Antibody Fv variants against a bacterial acyl carrier protein

Target, acyl carrier protein: MGTEILAIRVKRVISEVLGVPEYEVTDEAIFVEDLGADSLDIVELVMALEEEFDHDVPENSLADLRTVGDVVNYLTSHKDSL

Starting Fv, with VH and VL each numbered sequentially: VH: EVKLLESGPGLVQPSQTLSLTCTVSGFSLSRREVSWVRQPPGKGLEWIAAIKYDGDKKYNSALKSRLSINRDTSKSQVFLKMNSLQTEDTAIYFCTRRKGLSMFDYWGPGTMVTVSS VL: DIQMTQSPPSLSASLGDKVTITCQASQDIKRRLAWYQQKPGKAPRQLIRYALLLELGTPSRFSGSGSGRDFSFSISNVASEDIASYYCLQIRSGYTFGAGTKLEIK

Modelled complex:
């Protein structure tokens, strides 16, 4: 899957999970400060992304995922099994 | 502080049109989805309709032919119309905000609608 | 449309019991299911999202499990404040509430 298609799918899941407009889901958007996510929203989002991409996210990686771009970069770097 | 408040006619006659208003505060309708849910006395909850942040509308398929949901984002109001009322439409009508994929996180107190001759 | 079959319709328990309520979806809804508590005369309150995640303020004696089509909700150590009706809600495709379960304390 190309990086551009992956980013689009990631952002759609984020918009659906957080209930925010897709146009606000930019790479620079911070989940808590910009998109209004609380800690439970982040857990739900991670689980929804694992479900969408069939890929587990280790608990120790959660602290590194502050922005939409962080998530896109994480998934891009861990899907190169094709 | 997030709040939702329903208002409506209370008593209506069969065959008339129900008009309900949900007034919201503490969030923007252009960023959050709002739904209507009803509950007949002594019975369970039934989802009726939703209006999404972009204005897209969803309806319960069993009721769709009688329903219209609209909003005025500048006035923070969501409107529900239901045509051809019958006594079975007697219920408490709630408006509620959707948070993400899995929940309605804030609810209004509900407004009772009685459909009776 | 997705149908939700909730069981049982009513339930009588003693204080301290563990009770379990189930919901079955007519098709795969993954984990897109919530559990609600409604006390008489009040609006519903969400207790659990995404089948298993407790909302802030939900006591830890409440739990949810399941995925796909079969879901369970349990209250361990039932207390008098748990007298309520309980509903599942699927949100995978549209919105469908289960018929509800009324919990009483005997």
């Amino acid at each position: 899957m190309g990086t551009e298609i992956l980013a689009i799918r990631v952002k759609r899941v984020i918009s659906e999970v957080l209930g925010v407009p897709e146009y606000e889901v930019t790479d620079e958007a911070i989940f808590v400060e910009d998109l209004g996510a609380d800690s439970l929203d982040i857990v739900e989002l991670v689980m929804a992304l694992e479900e969408e991409f069939d890929h587990d996210v280790p608990e120790n990686s959660l602290a590194d995922l502050r922005t939409v771009g962080d998530v896109v970069n994480y998934l891009t770097s861990h899907k190169d099994s094709l | 502080e997030v709040k939702l408040l329903e208002s409506g006619p209370g008593l209506v006659q069969p065959s008339q049109t129900l008009s309900l208003t949900c007034t919201v505060s503490g969030f923007s309708l252009s960023r959050r989805e709002v739904s209507w849910v009803r509950q007949p006395p002594g019975k369970g909850l039934e989802w009726i309709a939703a209006i999404k942040y972009d204005g897209d509308k969803k309806y319960n398929s069993a009721l769709k032919s009688r329903l219209s949901i609209n909003r005025d984002t500048s006035k923070s109001q969501v409107f529900l119309k239901m045509n051809s009322l019958q006594t079975e439409d007697t219920a408490i009508y709630f408006c509620t905000r959707r948070k993400g994929l899995s929940m309605f996180d804030y609810w209004g107190p509900g407004t009772m609608v009685t459909v009776s001759s | 449309d997705i149908q939700m079959t909730q069981s049982p319709p009513s339930l009588s328990a003693s204080l301290g019991d563990k009770v379990t309520i189930t919901c079955q979806a007519s098709q795969d809804i993954k984990r897109r299911l919530a559990w609600y508590q409604q006390k008489p005369g009040k609006a519903p309150r969400q207790l659990i999202r995404y089948a298993l995640l407790l909302e802030l303020g939900t006591p830890s004696r409440f739990s949810g499990s399941g995925s796909g089509r079969d879901f369970s909700f349990s209250i361990s150590n039932v207390a008098s404040e748990d007298i309520a009706s309980y509903y599942c809600l699927q949100i995978r495709s549209g919105y469908t509430f289960g018929a509800g379960t009324k919990l009483e304390i005997k």

All structures and outcomes here are computational predictions, and none comes from an assay.

1. VH Leu101→Lys/VL Leu52→Gly left predicted affinity about level with the parent, the best design so far, which was kept. In CDR-H3, Leu101 had rested against the target's helical Glu16 and Val17, with a backbone hydrogen bond to Val17. Lysine lost the packing but made a backbone bond to Glu16, while glycine in CDR-L2 gave up a contact with target Met47. The lost packing may have been dispensable, or offset by lysine's charge near an acidic surface.

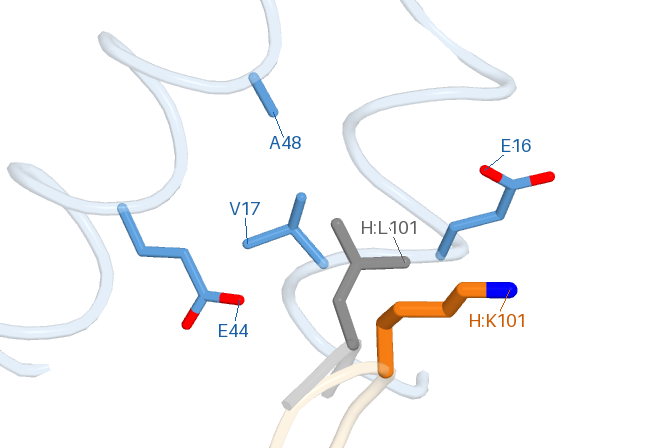
VH Leu101→Lys beside Glu16 and Val17, with the old side chain gray, the new one orange and target residues blue. Only one of the repeated predictions is pictured each time, with dashes for its possible hydrogen bonds; the text follows the consensus of the predictions, so the two can differ.

2. VH Tyr53→Ile/VH Leu101→Val was predicted to weaken binding greatly. Tyr53 in CDR-H2 had lain against Pro21 in a target loop, and Leu101 against Glu16 and Val17. The mutant could not be placed reliably. Losing the ring and shortening the leucine could each have contributed.

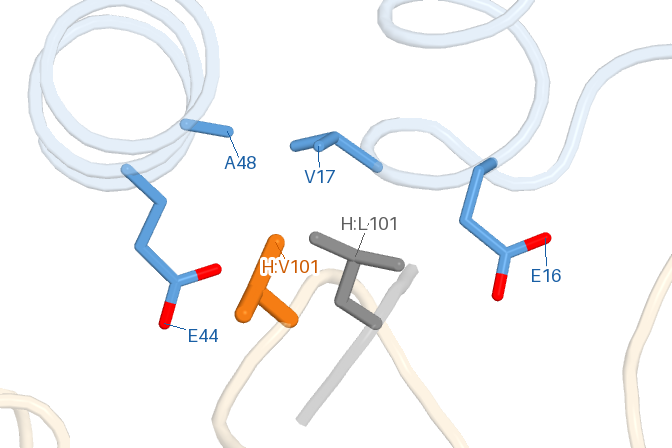
VH Leu101→Val near target Glu16 and Val17.

3. VL Arg32→Lys made little difference in silico and was not kept. The CDR-L1 arginine had formed a salt bridge with target Glu51, whereas lysine found no lasting partner. That bridge seemed dispensable, at least while the positive charge remained.

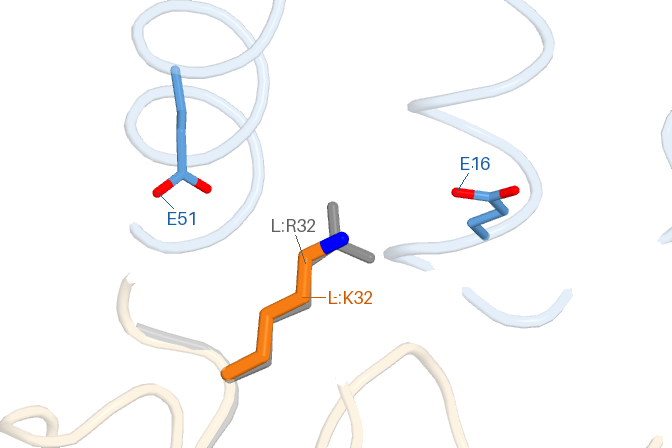
VL Arg32→Lys with target Glu16 and Glu51.

4. VH Arg32→Asp/VH Tyr53→Trp underperformed badly in silico. Arg32 in CDR-H1 had hydrogen-bonded to the backbone of target Leu18 and Gly19, close to where Tyr53 met Pro21. No dependable binding mode emerged. Aspartate cannot donate to backbone carbonyls and adds negative charge against an acidic target, although the larger ring was also a possible cause.

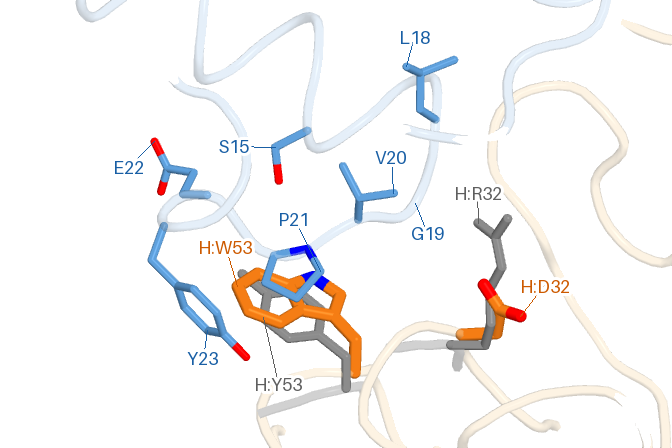
VH Arg32→Asp/VH Tyr53→Trp, overlaid on the parent's pose, near target Leu18, Gly19 and Pro21.

5. VL Arg49→His was predicted to destabilize the complex severely. This framework arginine had touched Leu40 and formed salt bridges with Asp41 and Glu44, all on one target helix. With histidine the pose became uncertain, plausibly because a shorter, mostly neutral side chain could not engage both carboxylates.

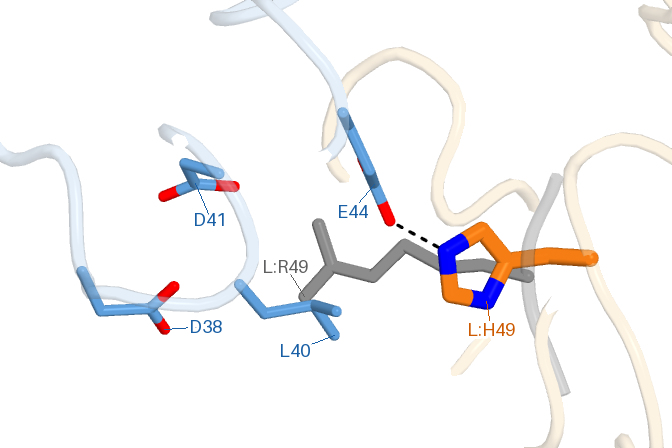
VL Arg49→His facing target Leu40, Asp41 and Glu44.

6. For VH Lys99→Thr/VH Gly100→Ser, predicted affinity was far lower. Lys99 in CDR-H3 had paired with target Asp38 and Asp41, and Gly100 had skimmed the stretch from Glu16 to Gly19. The mutant had no well-defined placement. Lost charge, crowding by the serine, or both could account for this.

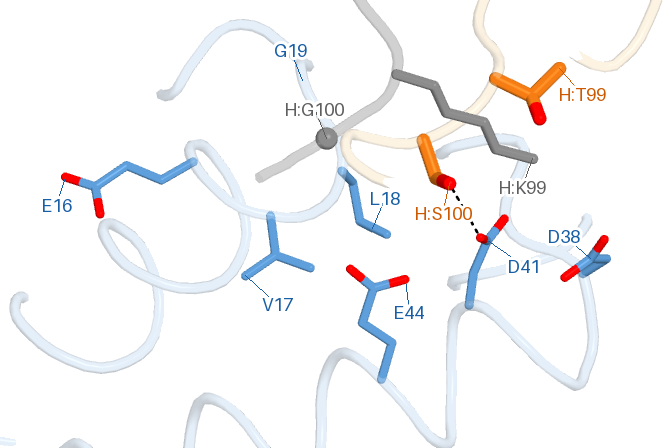
VH Lys99→Thr/VH Gly100→Ser with target Asp38, Asp41 and Glu16 to Gly19.

7. VH Tyr53→Phe underperformed the parent in silico. Phenylalanine retained the ring that had met target Pro21, yet the complex was no longer modelled with confidence. The missing hydroxyl had made no identified hydrogen bond, so the contacts did not explain the loss.

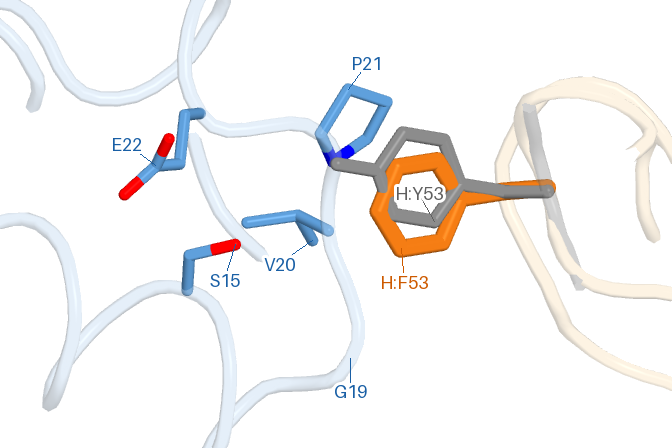
VH Tyr53→Phe beside target Pro21.

8. VH Leu101→Ile was predicted to weaken binding. Leucine's packing and backbone bond at target Glu16 and Val17 gave way to an unsettled pose. Isoleucine, like valine in mutant 2, branches at the β-carbon, while the lysine tolerated in mutant 1 does not. Such branching may have hindered the close approach of the two backbones.

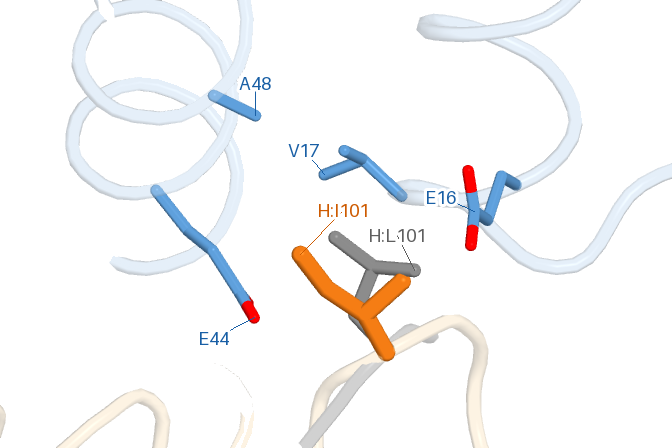
VH Leu101→Ile near target Glu16 and Val17.

9. VH Lys99→Asn/VL Ala51→Thr lowered predicted affinity sharply. Ala51 in CDR-L2 had no persistent target contact, whereas Lys99 had bridged to Asp38 and Asp41. The mutant's position on the target was unresolved. As in mutant 6, the lost charge was a likely cause, but neither mutant changed Lys99 alone.

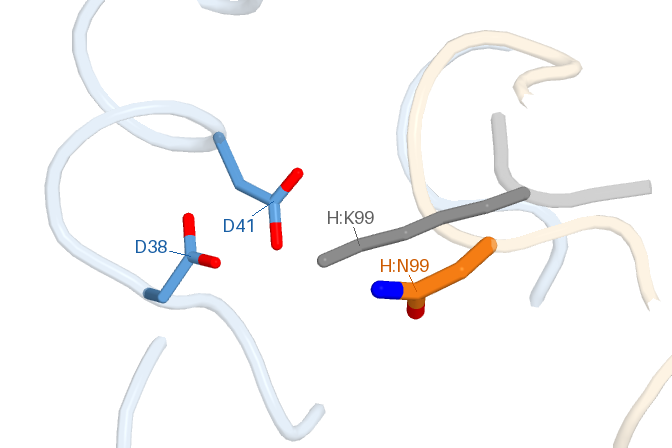
VH Lys99→Asn with target Asp38 and Asp41.

10. VH Tyr53→Trp performed much like the parent in silico and was not adopted. The indole still lay against target Pro21, although VH Ser102 lost its hydrogen bond to Glu44. This pointed to Arg32→Asp, alone or in combination, as the liability in mutant 4. Tyrosine and tryptophan both carry a polar group that phenylalanine lacks, which might be what position 53 needed.

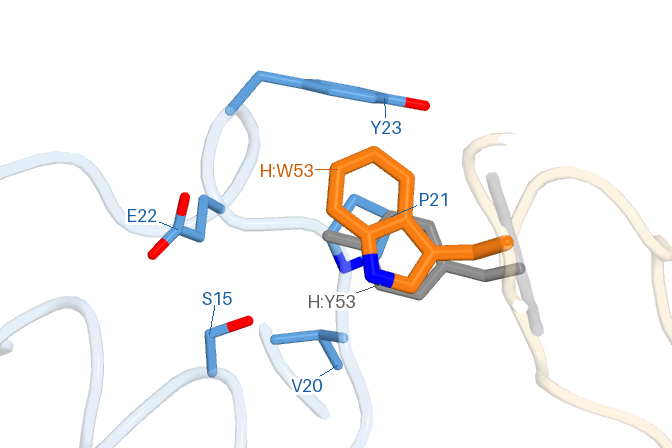
VH Tyr53→Trp beside target Pro21.

11. VL Tyr50→Lys was predicted to destabilize the complex to a large degree. The CDR-L2 tyrosine had covered target Glu44 and Met47 and hydrogen-bonded to Glu51. Lysine yielded no trustworthy pose despite the nearby acids, suggesting that charge could not replace a broad ring with a well-placed hydroxyl.

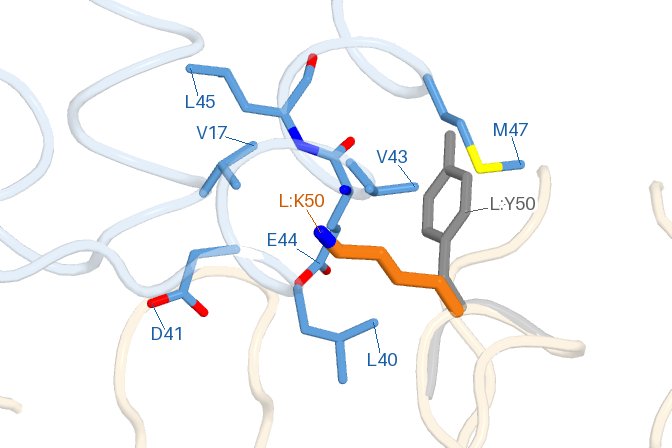
VL Tyr50→Lys, overlaid on the parent's pose, near target Glu44 and Met47.

12. VH Arg32→Phe/VL Arg31→Ile fell far below the parent in predicted affinity. The VH arginine had bonded to the target backbone at Leu18 and Gly19, and the VL arginine, in CDR-L1, had leaned on Met47. How the mutant would sit was unclear. Both edits removed a positive charge and hydrogen-bond donors, so either could have been responsible.

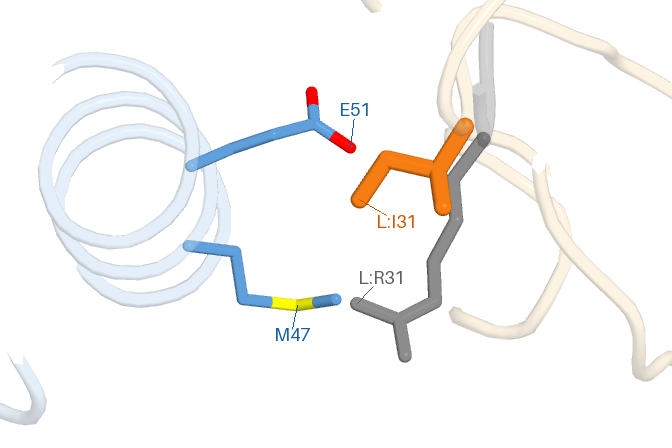
VL Arg31→Ile with target Met47 and Glu51.

13. VH Met103→Gln was predicted to strengthen binding and became the parent. This CDR-H3 methionine had made no sustained target contact, while glutamine lightly brushed Asp41 and Glu44. A polar amide may have suited the edge of this charged cluster better, though no new hydrogen bond was evident.

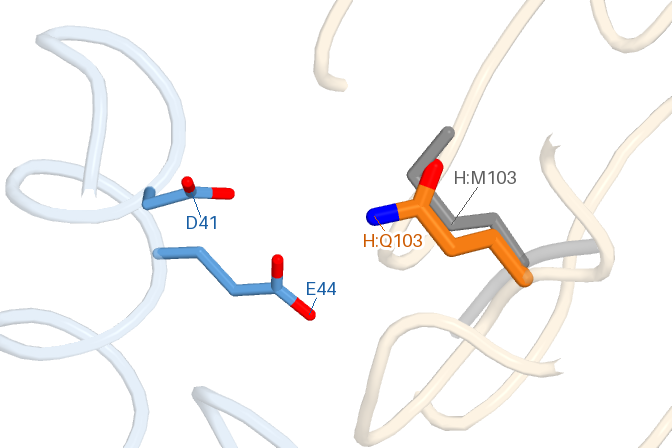
VH Met103→Gln near target Asp41 and Glu44.

14. VH Arg32→Tyr/VH Gly100→Leu underperformed the new parent by a wide margin in silico. In that parent, Arg32 bonded to the backbone of target Gly19, and Gly100 grazed Glu16 through Gly19. The mutant lacked a convincing pose. Leucine may not have fitted the narrow gap, and position 32 had again lost its charge, but the effects could not be separated.

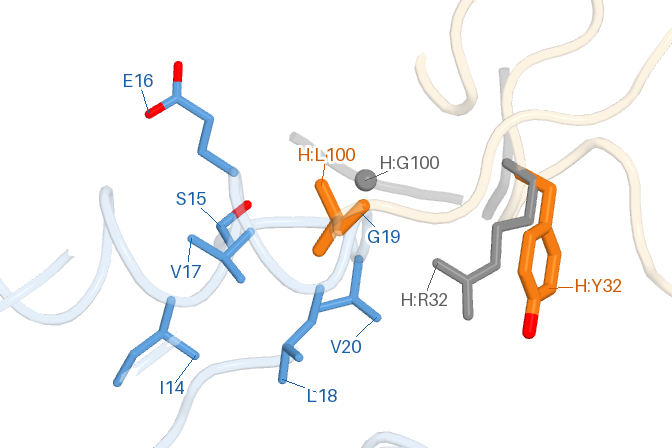
VH Arg32→Tyr/VH Gly100→Leu, overlaid on the parent's pose, along target Glu16 to Gly19.

15. With VH Ser102→Asn/VL Arg49→Tyr, binding was predicted to weaken drastically. Ser102 in CDR-H3 had hydrogen-bonded to target Glu44, and Arg49 had engaged Leu40, Asp41 and Glu44. No reliable arrangement replaced these contacts. Given mutant 5, losing the arginine may have been enough, leaving the asparagine's effect unknown.

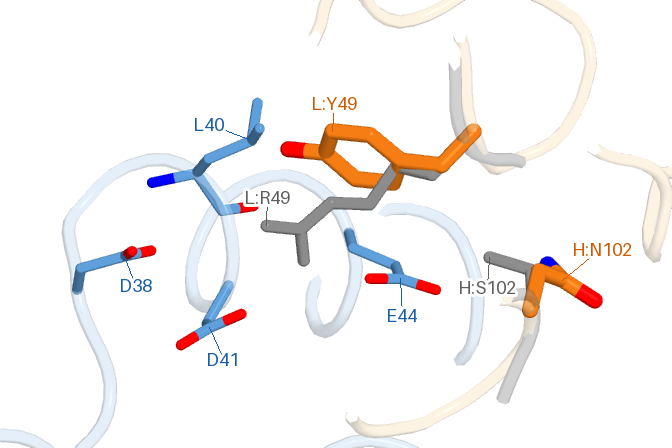
VH Ser102→Asn/VL Arg49→Tyr, overlaid on the parent's pose, near target Leu40, Asp41 and Glu44.

16. VH Arg32→Lys/VL Arg31→Lys outperformed the parent in silico, and both edits were carried forward. VH Lys32 kept the hydrogen bond to the target's Gly19 backbone, and VL Lys31 remained in glancing contact with Met47 and Glu51. The neighboring VL Arg32 regained its salt bridge to Glu51, which the parent had lacked. Retaining both charges probably preserved the interface, and the restored bridge may have helped, but neither edit could be credited alone.

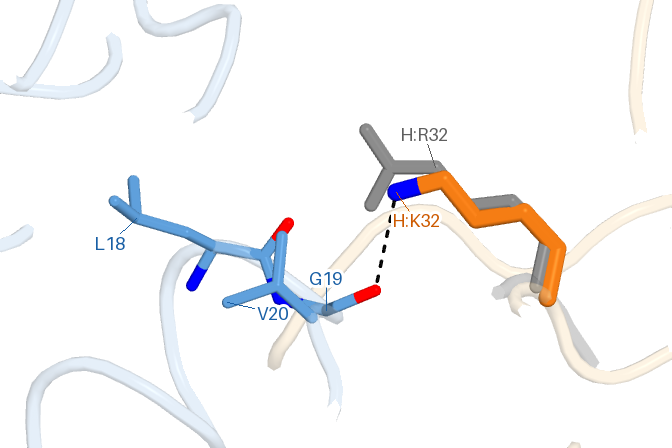
VH Arg32→Lys beside target Leu18 and Gly19.

17. VL Leu56→Thr/VL Tyr95→Phe was predicted to stabilize the complex further and was retained. Position 56 in CDR-L2 made only slight contact with target Leu40 before and after, and position 95 in CDR-L3 made no consistent contact with either side chain. Elsewhere, VH Leu101 gained packing against Glu16. Any benefit was probably indirect, and the contacts did not reveal which edit supplied it.

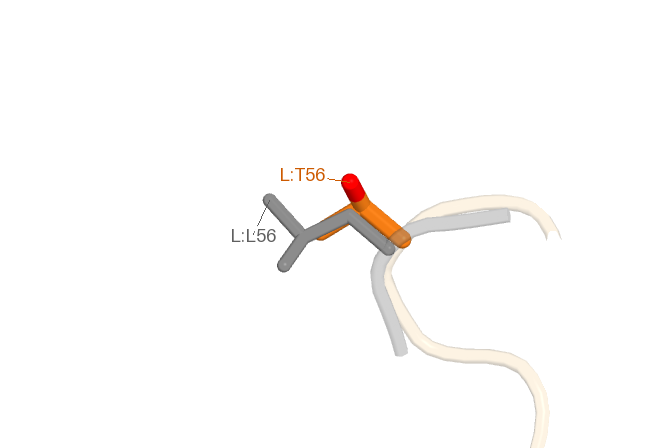
VL Leu56→Thr, with no target residue near enough to be drawn.

Mutant 17 was the best design overall, with a confidently modelled interface and a far higher predicted affinity than the starting Fv. It carried VH Arg32→Lys/VH Met103→Gln/VL Arg31→Lys/VL Leu56→Thr/VL Tyr95→Phe.

Final design: VH: EVKLLESGPGLVQPSQTLSLTCTVSGFSLSRKEVSWVRQPPGKGLEWIAAIKYDGDKKYNSALKSRLSINRDTSKSQVFLKMNSLQTEDTAIYFCTRRKGLSQFDYWGPGTMVTVSS VL: DIQMTQSPPSLSASLGDKVTITCQASQDIKKRLAWYQQKPGKAPRQLIRYALLLETGTPSRFSGSGSGRDFSFSISNVASEDIASYYCLQIRSGFTFGAGTKLEIK

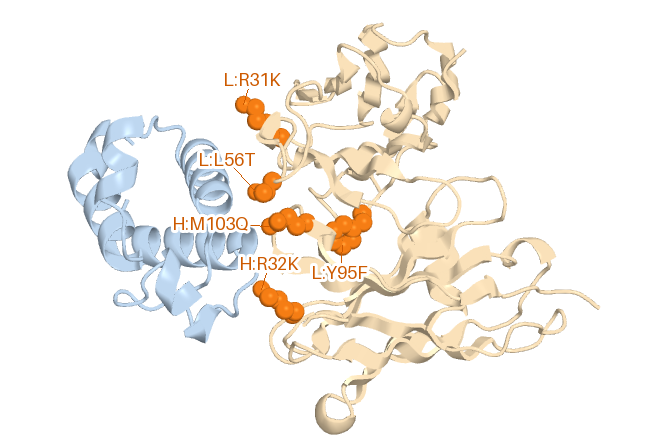
The whole final complex, with the target pale blue, the Fv pale orange and side chains that differ from the start as orange spheres.

The predictions favored positive charge against this acidic target, combined with close packing along the helix from Leu40 to Glu51. The clearest requirements, each supported by a single edit, were VL Arg49 against target Asp41 and Glu44, and VL Tyr50 across Glu44 and Met47 with its hydroxyl at Glu51. Paired edits also supported VH Lys99 at Asp41, lysine or arginine at VH 32 by the Gly19 backbone, and glycine at VH 100. VL Leu53 on the helix and the salt bridge from VH Arg31 to target Glu24 were present in both starting and final designs but were never varied.

Tyrosine or tryptophan was preferred at VH 53 over target Pro21, a side chain without β-branching at VH 101 beside Glu16 and Val17, and glutamine over methionine at VH 103. The predictions argued against removing the basic residues at VL 49, VH 99 or VH 32, adding bulk at VH 100, or trading the VL Tyr50 ring for a charge. They favored modest changes around the edge of the interface that left these central contacts in place.